The target was Hfq (host factor-I protein) from Cyanobacteriota.

Target sequence: MAIEMDTSLPSIRFLQQYVKEHTPLELQTTTGDRLIGRIAWQDPIYFCLLDDEGHQYLVNRQLVVYVKPVTAPNEG

Starting antibody Fv, numbered sequentially along each chain: VH: QITLKESGPTLVKPTQTLTLTCSFSGFSLNNRKVGVGWIRQPPGKALEWLALIRHNDHELHTTSLKTRLTISKDTSKNQVVLTMTNMDPVDTATYYCARFDKGYSGIFFSADIWGQGTTVTVSS VL: ELVLTQPPSVSAAPGQKVTISCSGSSSSMKYAFISWYQQLPGTAPKLLIYDVNKRPSGIPDRFSGSKSGTSATLGITGLQTGDEADYYCGTTDPATWSWVFGGGTELTVL

Predicted complex (target, then binder):
């Protein structure tokens, strides 16, 4: 039986929207790596992150500390 | 002081291959925060981005011209070379090279320093 | 792919304020960092605004940038005849990581 993502969870819905909108993201792993790119696809186990240097990372979801959109600095 | 300068032929015949060199100083493509790109502007028309190359030889090309464009670099000489095949009179334009630099985001570029441009006419 | 649309022309009198819009064709524009370029007649373009609202050294504060949703705006106050130029917006398209320019806006100072 395939593992499926629970789409009733708000976190899953936000991640699905990030994939759909090509949202540029910052992602930090528990190993201390900070990756910047967009999620090209995801499944219950991995994010596929594409960075702007042409690298593809399969990032284990369980080893992610946070995911956040890249936003402009807070200046008026 | 950061500068870029375009060099190459100013007159090219239809079907020939254009080769343009961007010679730059004051920065290095070993720096992963910068890239060198090419932009053209036909007389009286809008800017059109053509290609970009970075520290790791990752090449990006405008989709409409992808099969005609090659971009390469020689980091030790501070040079970037654009090659465009099968030139046509519609390719007559001023060609600029520019430094593309990342801002706060770490992924979004701006073209912060431009060369003066070189005008290429494609005519028999 | 992201397309940036600008009005073809705008005009205003010396001393007035003008704005130039840059509208993105896709929602990826919401997070894009926009830059603006000034091209005076017969010259190469020059970076005017980067990272949405930051000015490079040497650019006077009467030039400003902002972004809301899928639209970015260049503002110019205290218009001078020397501001008569073409203005372009540009950004990295997050979907492809390629660069894109808007179609340009001709500013006339009357």
């Amino acid at each position: 039986m395939a593992i499926e993502m629970d789409t009733s969870l708000p976190s899953i819905r936000f991640l699905q929207q990030y994939v759909k909108e090509h949202t540029p993201l910052e992602l930090q792993t528990t190993t201390g790596d900070r990756l910047i790119g967009r999620i090209a696809w995801q499944d219950p186990i991995y994010f596929c992150l594409l960075d702007d240097e042409g690298h593809q990372y399969l990032v284990n979801r369980q080893l992610v500390v946070y995911v956040k959109p890249v936003t402009a600095p807070n200046e008026g | 002081q950061i500068t870029l300068k375009e060099s190459g032929p100013t007159l090219v015949k239809p079907t020939q291959t254009l080769t343009l060199t961007c010679s730059f100083s004051g920065f290095s493509l070993n720096n992963r925060k910068v890239g060198v790109g090419w932009i053209r502007q036909p007389p009286g028309k809008a800017l059109e981005w053509l290609a970009l190359i970075r520290h790791n030889d990752h090449e990006l090309h405008t989709t409409s011209l992808k099969t005609r464009l090659t971009i390469s670099k020689d980091t030790s000489k501070n040079q970037v070379v654009l090659t465009m095949t099968n030139m046509d009179p519609v390719d007559t334009a001023t060609y600029y090279c520019a430094r593309f630099d990342k801002g706060y985001s770490g992924i979004f570029f701006s073209a912060d320093i431009w060369g003066q441009g070189t005008t290429v006419t494609v005519s028999s | 792919e992201l397309v940036l649309t600008q009005p073809p022309s705008v005009s205003a009198a010396p001393g007035q304020k003008v704005t130039i819009s840059c509208s993105g064709s896709s929602s990826s524009m919401k997070y894009a960092f926009i830059s603006w370029y000034q091209q005076l007649p017969g010259t190469a373009p020059k970076l005017l605004i980067y990272d949405v609202n930051k000015r490079p050294s040497g650019i006077p504060d009467r030039f400003s940038g902002s972004k809301s949703g899928t639209s970015a705006t260049l503002g110019i106050t205290g218009l001078q005849t020397g501001d008569e130029a073409d203005y372009y917006c540009g950004t990295t398209d997050p979907a492809t990581w390629s660069w894109v320019f808007g179609g340009g806006t001709e500013l006339t100072v009357l």

All structures and binding outcomes here were predicted by computation, and none was measured.

## Design 1: light-chain K54->N

Light-chain K54, in CDR-L2, had no stable contact with the target. K54->N left predicted affinity about the same, so the starting design remained the incumbent. Asparagine found no partner either.

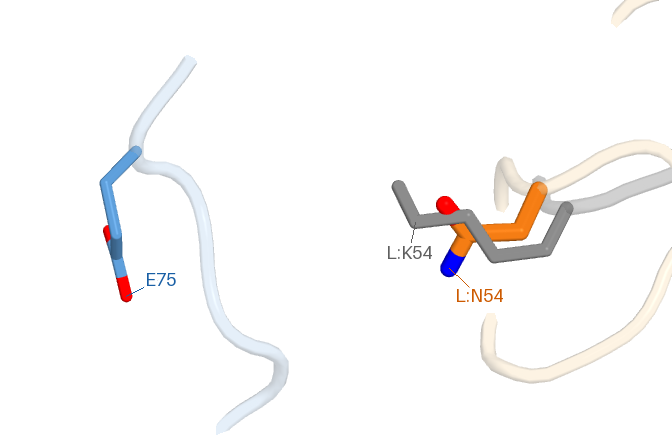
Light-chain K54->N near target E75, with the old side chain gray, the new one orange and target residues blue. Each close-up shows one of several predicted models, with close polar atoms joined by dashes; the text counts only contacts that most of the models share.

## Design 2: heavy-chain H58->R

In CDR-H2, heavy-chain H58 rested against target E53 and G54. H58->R was expected to make little difference to affinity. Arginine touched only G54, forming no salt bridge despite the acidic residues nearby.

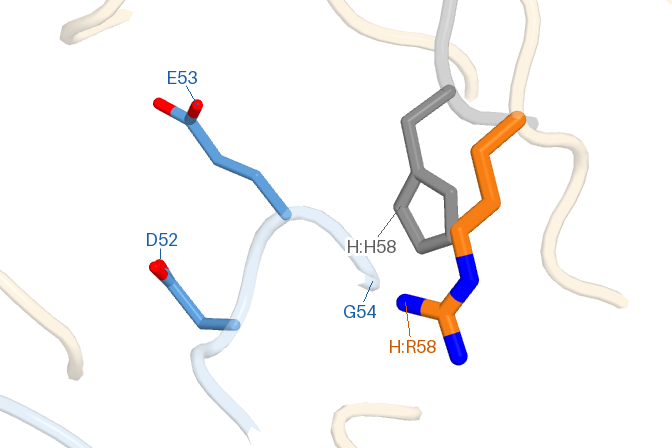
Heavy-chain H58->R beside target D52, E53 and G54.

## Design 3: heavy-chain Y104->R

Heavy-chain Y104, in CDR-H3, lay against target P73. With Y104->R, predicted binding held roughly level. Arginine made no lasting contact, which suggested that the proline contact had been worth little.

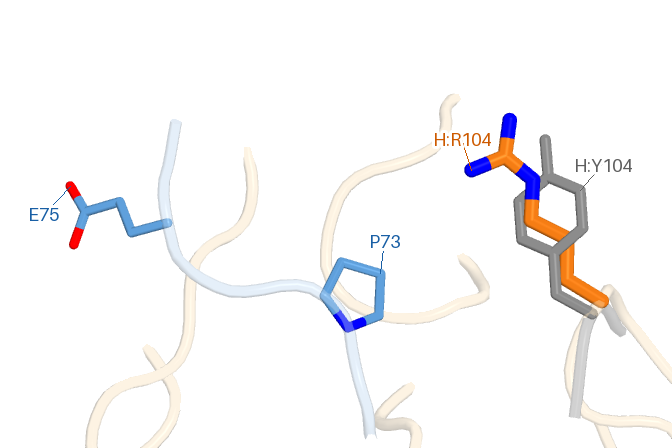
Heavy-chain Y104->R with target P73 and E75.

## Design 4: heavy-chain K102->Y

Heavy-chain K102, also in CDR-H3, formed a salt bridge with target D52. K102->Y gave a poorer predicted binder. Tyrosine only grazed D52, and losing the charge pair was the likely cost. Nearby, heavy-chain H58 let go of target G54 and took over from heavy-chain N56 in hydrogen bonding to the target's E53 backbone.

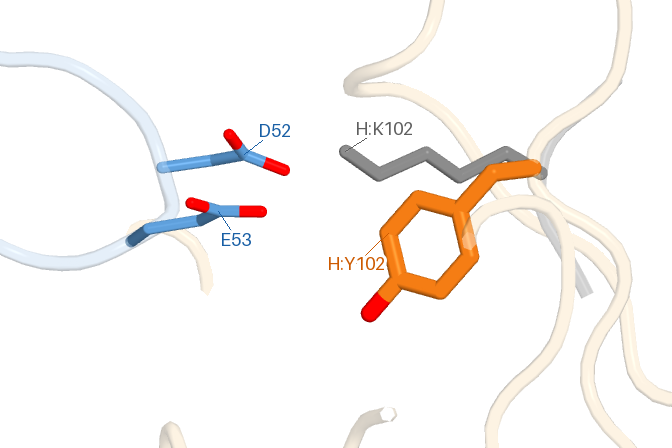
Heavy-chain K102->Y beside target D52 and E53.

## Design 5: heavy-chain I107->F

Further along CDR-H3, heavy-chain I107 nestled against target P24, I36 and D52. I107->F was predicted to weaken binding. The complex could not be modelled reliably, leaving the new contacts unknown. The larger, rigid ring may not have fitted the space that isoleucine occupied.

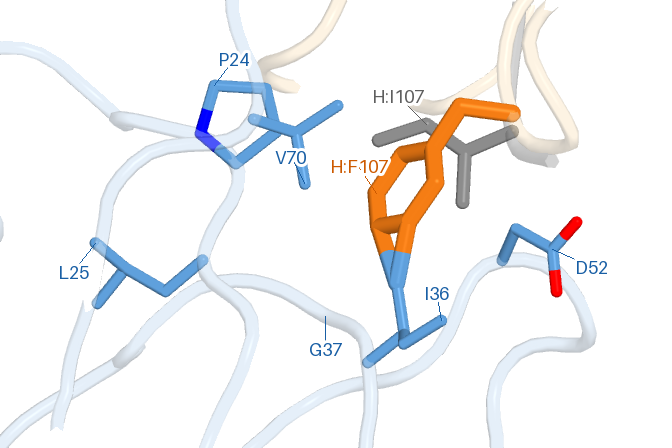
Heavy-chain I107->F among target residues including P24, I36, D52 and V70.

## Design 6: light-chain W97->H

Light-chain W97, in CDR-L3, covered target G37, R38, D51 and D52 and hydrogen bonded to the D51 backbone. Predicted affinity decreased with W97->H. Histidine reached only D52, and heavy-chain H58 and I107 also lost contacts. The smaller ring probably could not span the patch as tryptophan had.

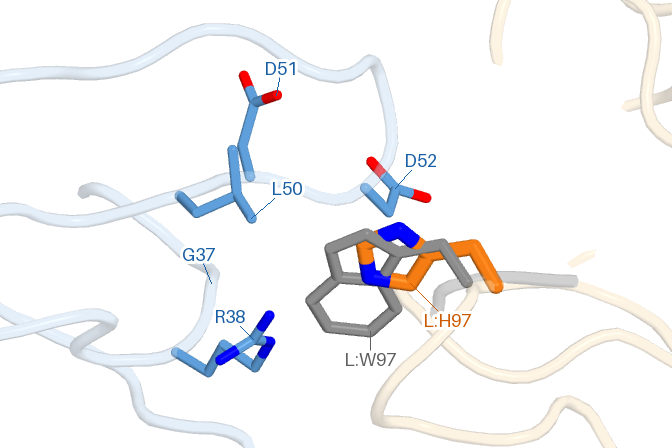
Light-chain W97->H against target G37, R38, D51 and D52.

## Design 7: light-chain P94->D

Light-chain P94, in CDR-L3, sat against target P24 while its backbone hydrogen bonded to target R38. P94->D was expected to reduce affinity sharply. No dependable bound arrangement emerged. One possible reason was that aspartate's charge is costly to bury against a nonpolar proline ring.

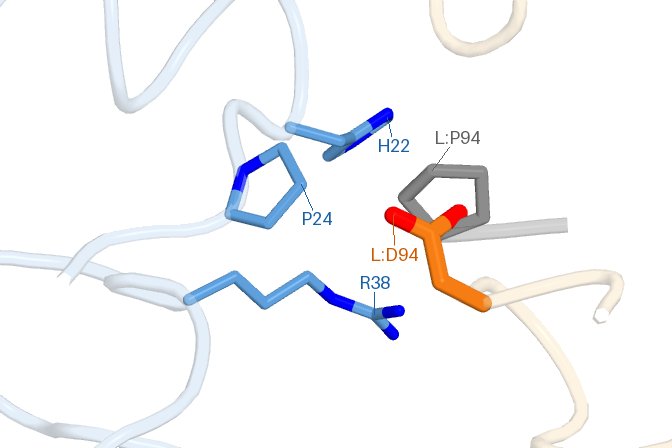
Light-chain P94->D with target H22, P24 and R38.

## Design 8: light-chain K54->Q

The mutation K54->Q replaced the light-chain CDR-L2 lysine, which lacked a consistent target partner. Predicted affinity hardly moved. Glutamine brushed target P73 and E75, and heavy-chain H58 lost its contact with target G54, but neither change appeared to matter much.

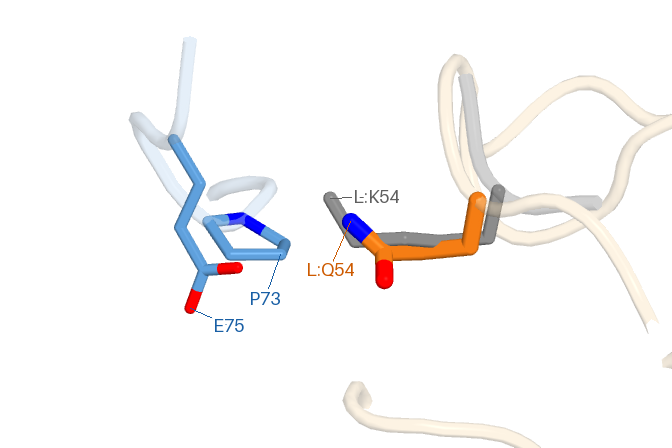
Light-chain K54->Q near target P73 and E75.

## Design 9: light-chain P94->T

Light-chain P94->T exchanged the proline that touched target P24 and bonded through its backbone to target R38. The result was a better predicted binder and became the incumbent.

Threonine kept both interactions and added a hydrogen bond to the target's H22 backbone. Compact and uncharged, it probably suited this spot better than aspartate, while offering a hydroxyl that proline lacked. Elsewhere, light-chain V52 met target A72, while heavy-chain H58 and I107 lost touch with target G54 and D52, respectively.

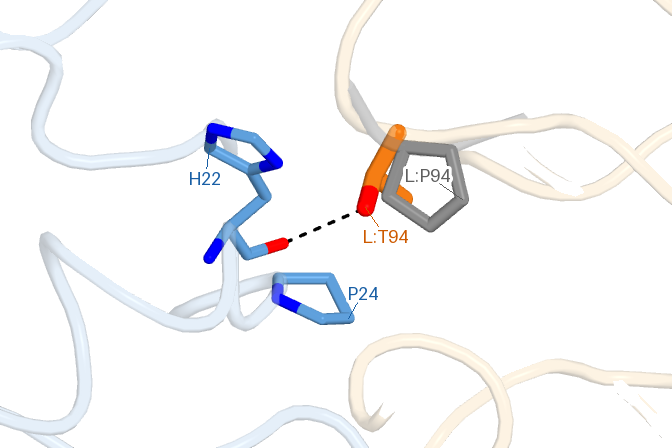
Light-chain P94->T beside target H22 and P24.

## Design 10: light-chain W97->K

With light-chain P94->T carried forward, light-chain W97 still spanned target G37, R38, D51 and D52 and bonded to the D51 backbone. W97->K produced a much poorer predicted binder. Its placement on the target was too uncertain to read contacts from. Together with the histidine result, this suggested that the patch favored a broad aromatic surface, for which positive charge was no substitute.

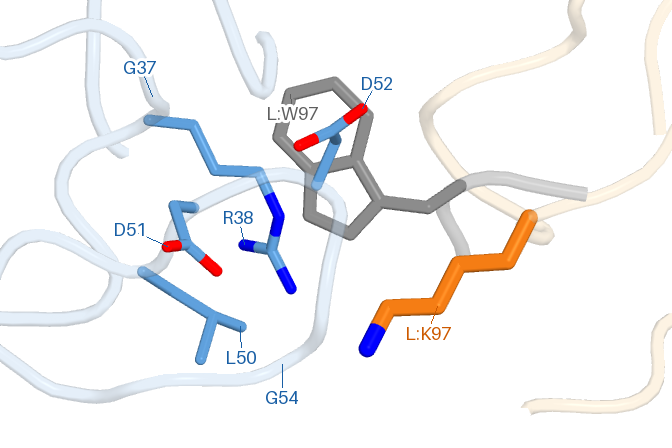
Light-chain W97->K with target G37, R38, D51 and D52.

## Design 11: heavy-chain R54->L

Heavy-chain R54, in CDR-H2, formed salt bridges with target D52 and E53 and a hydrogen bond to the D52 backbone. Predicted affinity increased with R54->L, which joined light-chain P94->T in the incumbent.

Leucine simply leaned on target E53. Around it, heavy-chain K102 gained a salt bridge to E53, and heavy-chain H58 and I107 regained target G54 and D52, although light-chain V52 left target A72. The smaller, neutral residue may have let its neighbors settle around the acidic loop, outweighing the lost bonds.

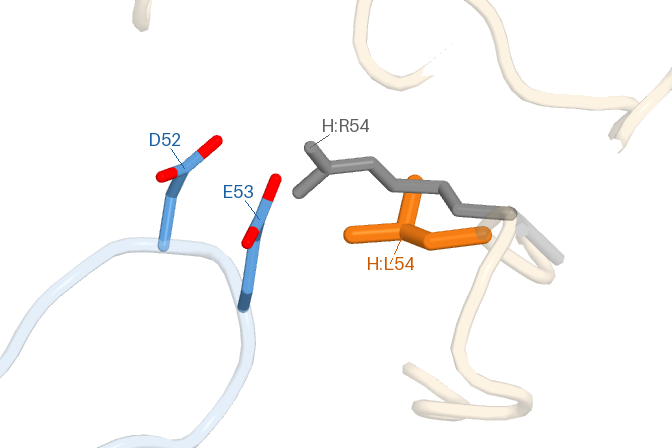
Heavy-chain R54->L beside target D52 and E53.

## Design 12: light-chain K54->H

In this incumbent, light-chain K54 just skimmed target N74. K54->H gave a comparable predicted binder and was not kept. Histidine lay against target E75 and hydrogen bonded to it, but a contact so near the target's possibly mobile C-terminus may have offered little.

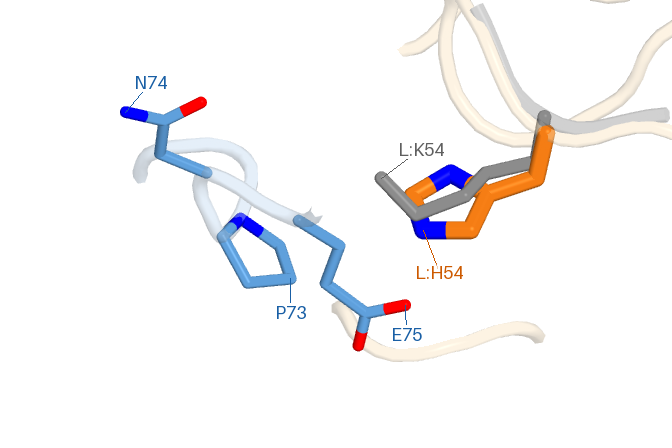
Light-chain K54->H near target P73, N74 and E75.

## Design 13: heavy-chain N56->H

Heavy-chain N56, in CDR-H2, hydrogen bonded to the backbone of target E53. N56->H was predicted to weaken binding greatly. Histidine held no stable contact, heavy-chain H55 lost a hydrogen bond to E53, and heavy-chain H58 came away from target G54. The bulkier ring probably disturbed the fit of this whole stretch of CDR-H2.

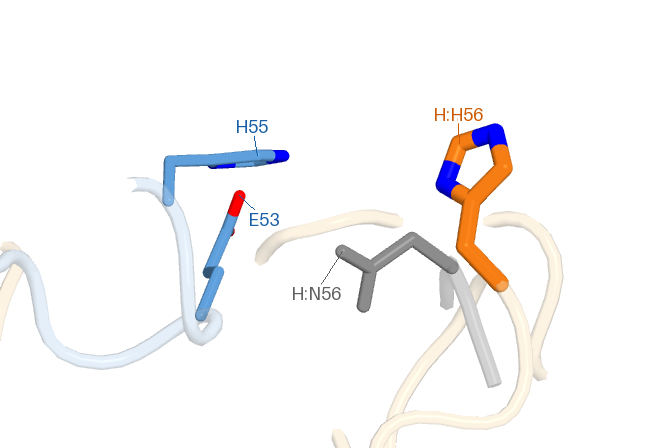
Heavy-chain N56->H with the target's E53 and H55.

## Design 14: heavy-chain F109->R

Heavy-chain F109, in CDR-H3, made only glancing contact with target D52. F109->R was expected to enhance affinity, and the incumbent took on this mutation too.

Arginine had no persistent target partner. Heavy-chain L54 gained contact with target D52, while heavy-chain I107 lost D52 and heavy-chain F108 lost target P24. These shifts did not explain the gain, though longer-range attraction to the acidic loop was one possibility.

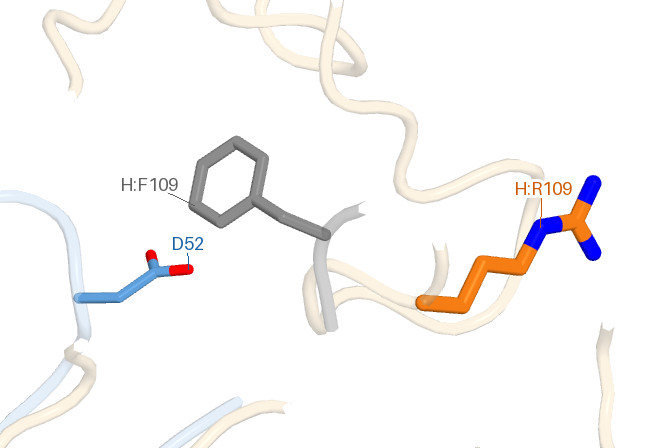
Heavy-chain F109->R near target D52.

## Design 15: heavy-chain Y104->S

By this point, heavy-chain Y104 had no regular contact with the target. Y104->S left predicted affinity essentially unchanged, and the incumbent stood. Serine made no stable contact either, consistent with a position that contributed little.

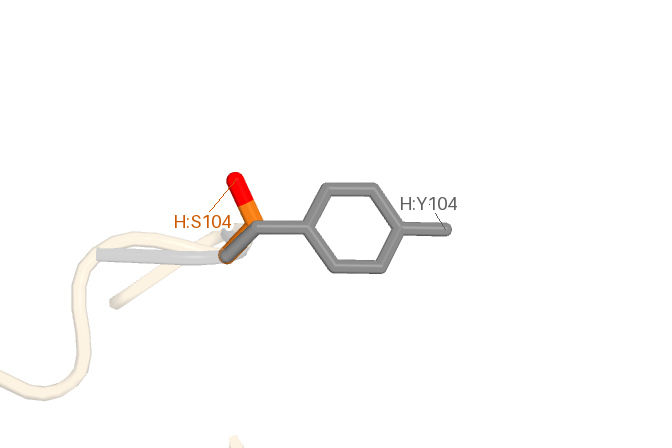
Heavy-chain Y104->S, with no target residue close enough to draw.

## The best design

Design 14 ranked highest, combining light-chain P94->T + heavy-chain R54->L + heavy-chain F109->R. It was a far better predicted binder than the start, and its interface was modelled with confidence.

Final sequence: VH: QITLKESGPTLVKPTQTLTLTCSFSGFSLNNRKVGVGWIRQPPGKALEWLALILHNDHELHTTSLKTRLTISKDTSKNQVVLTMTNMDPVDTATYYCARFDKGYSGIFRSADIWGQGTTVTVSS VL: ELVLTQPPSVSAAPGQKVTISCSGSSSSMKYAFISWYQQLPGTAPKLLIYDVNKRPSGIPDRFSGSKSGTSATLGITGLQTGDEADYYCGTTDTATWSWVFGGGTELTVL

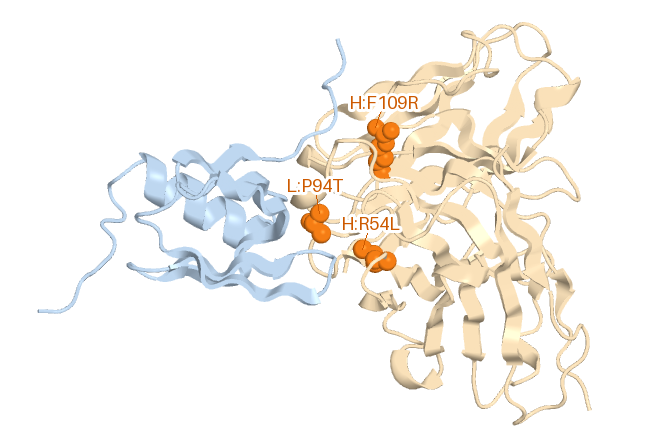
The final complex, with the target pale blue, the binder pale orange and side chains that differ from the start as orange spheres.

## What this target wants

The predictions favored a close fit around the target's acidic D52 and E53. That meant a positive lysine at heavy-chain 102, a small hydrogen-bonding asparagine at heavy-chain 56, and leucine over arginine at heavy-chain 54. Arginine was preferred to phenylalanine at heavy-chain 109, so the value of charge depended on its position.

Around target H22, P24, R38 and D51, they favored a branched aliphatic isoleucine at heavy-chain 107, a compact, neutral threonine at light-chain 94 and a broad tryptophan ring at light-chain 97. Salt bridges from heavy-chain R32 to target E53 and light-chain K30 to target E21 were also present, as was aromatic packing by light-chain Y31 and F33, but these positions were never varied.

Light-chain 54 and heavy-chain 58 and 104 were indifferent to the mutations tried. The predictions argued against aromatic replacements at heavy-chain 56, 102 and 107, an acidic residue at light-chain 94, and trading light-chain W97 for a smaller or charged side chain.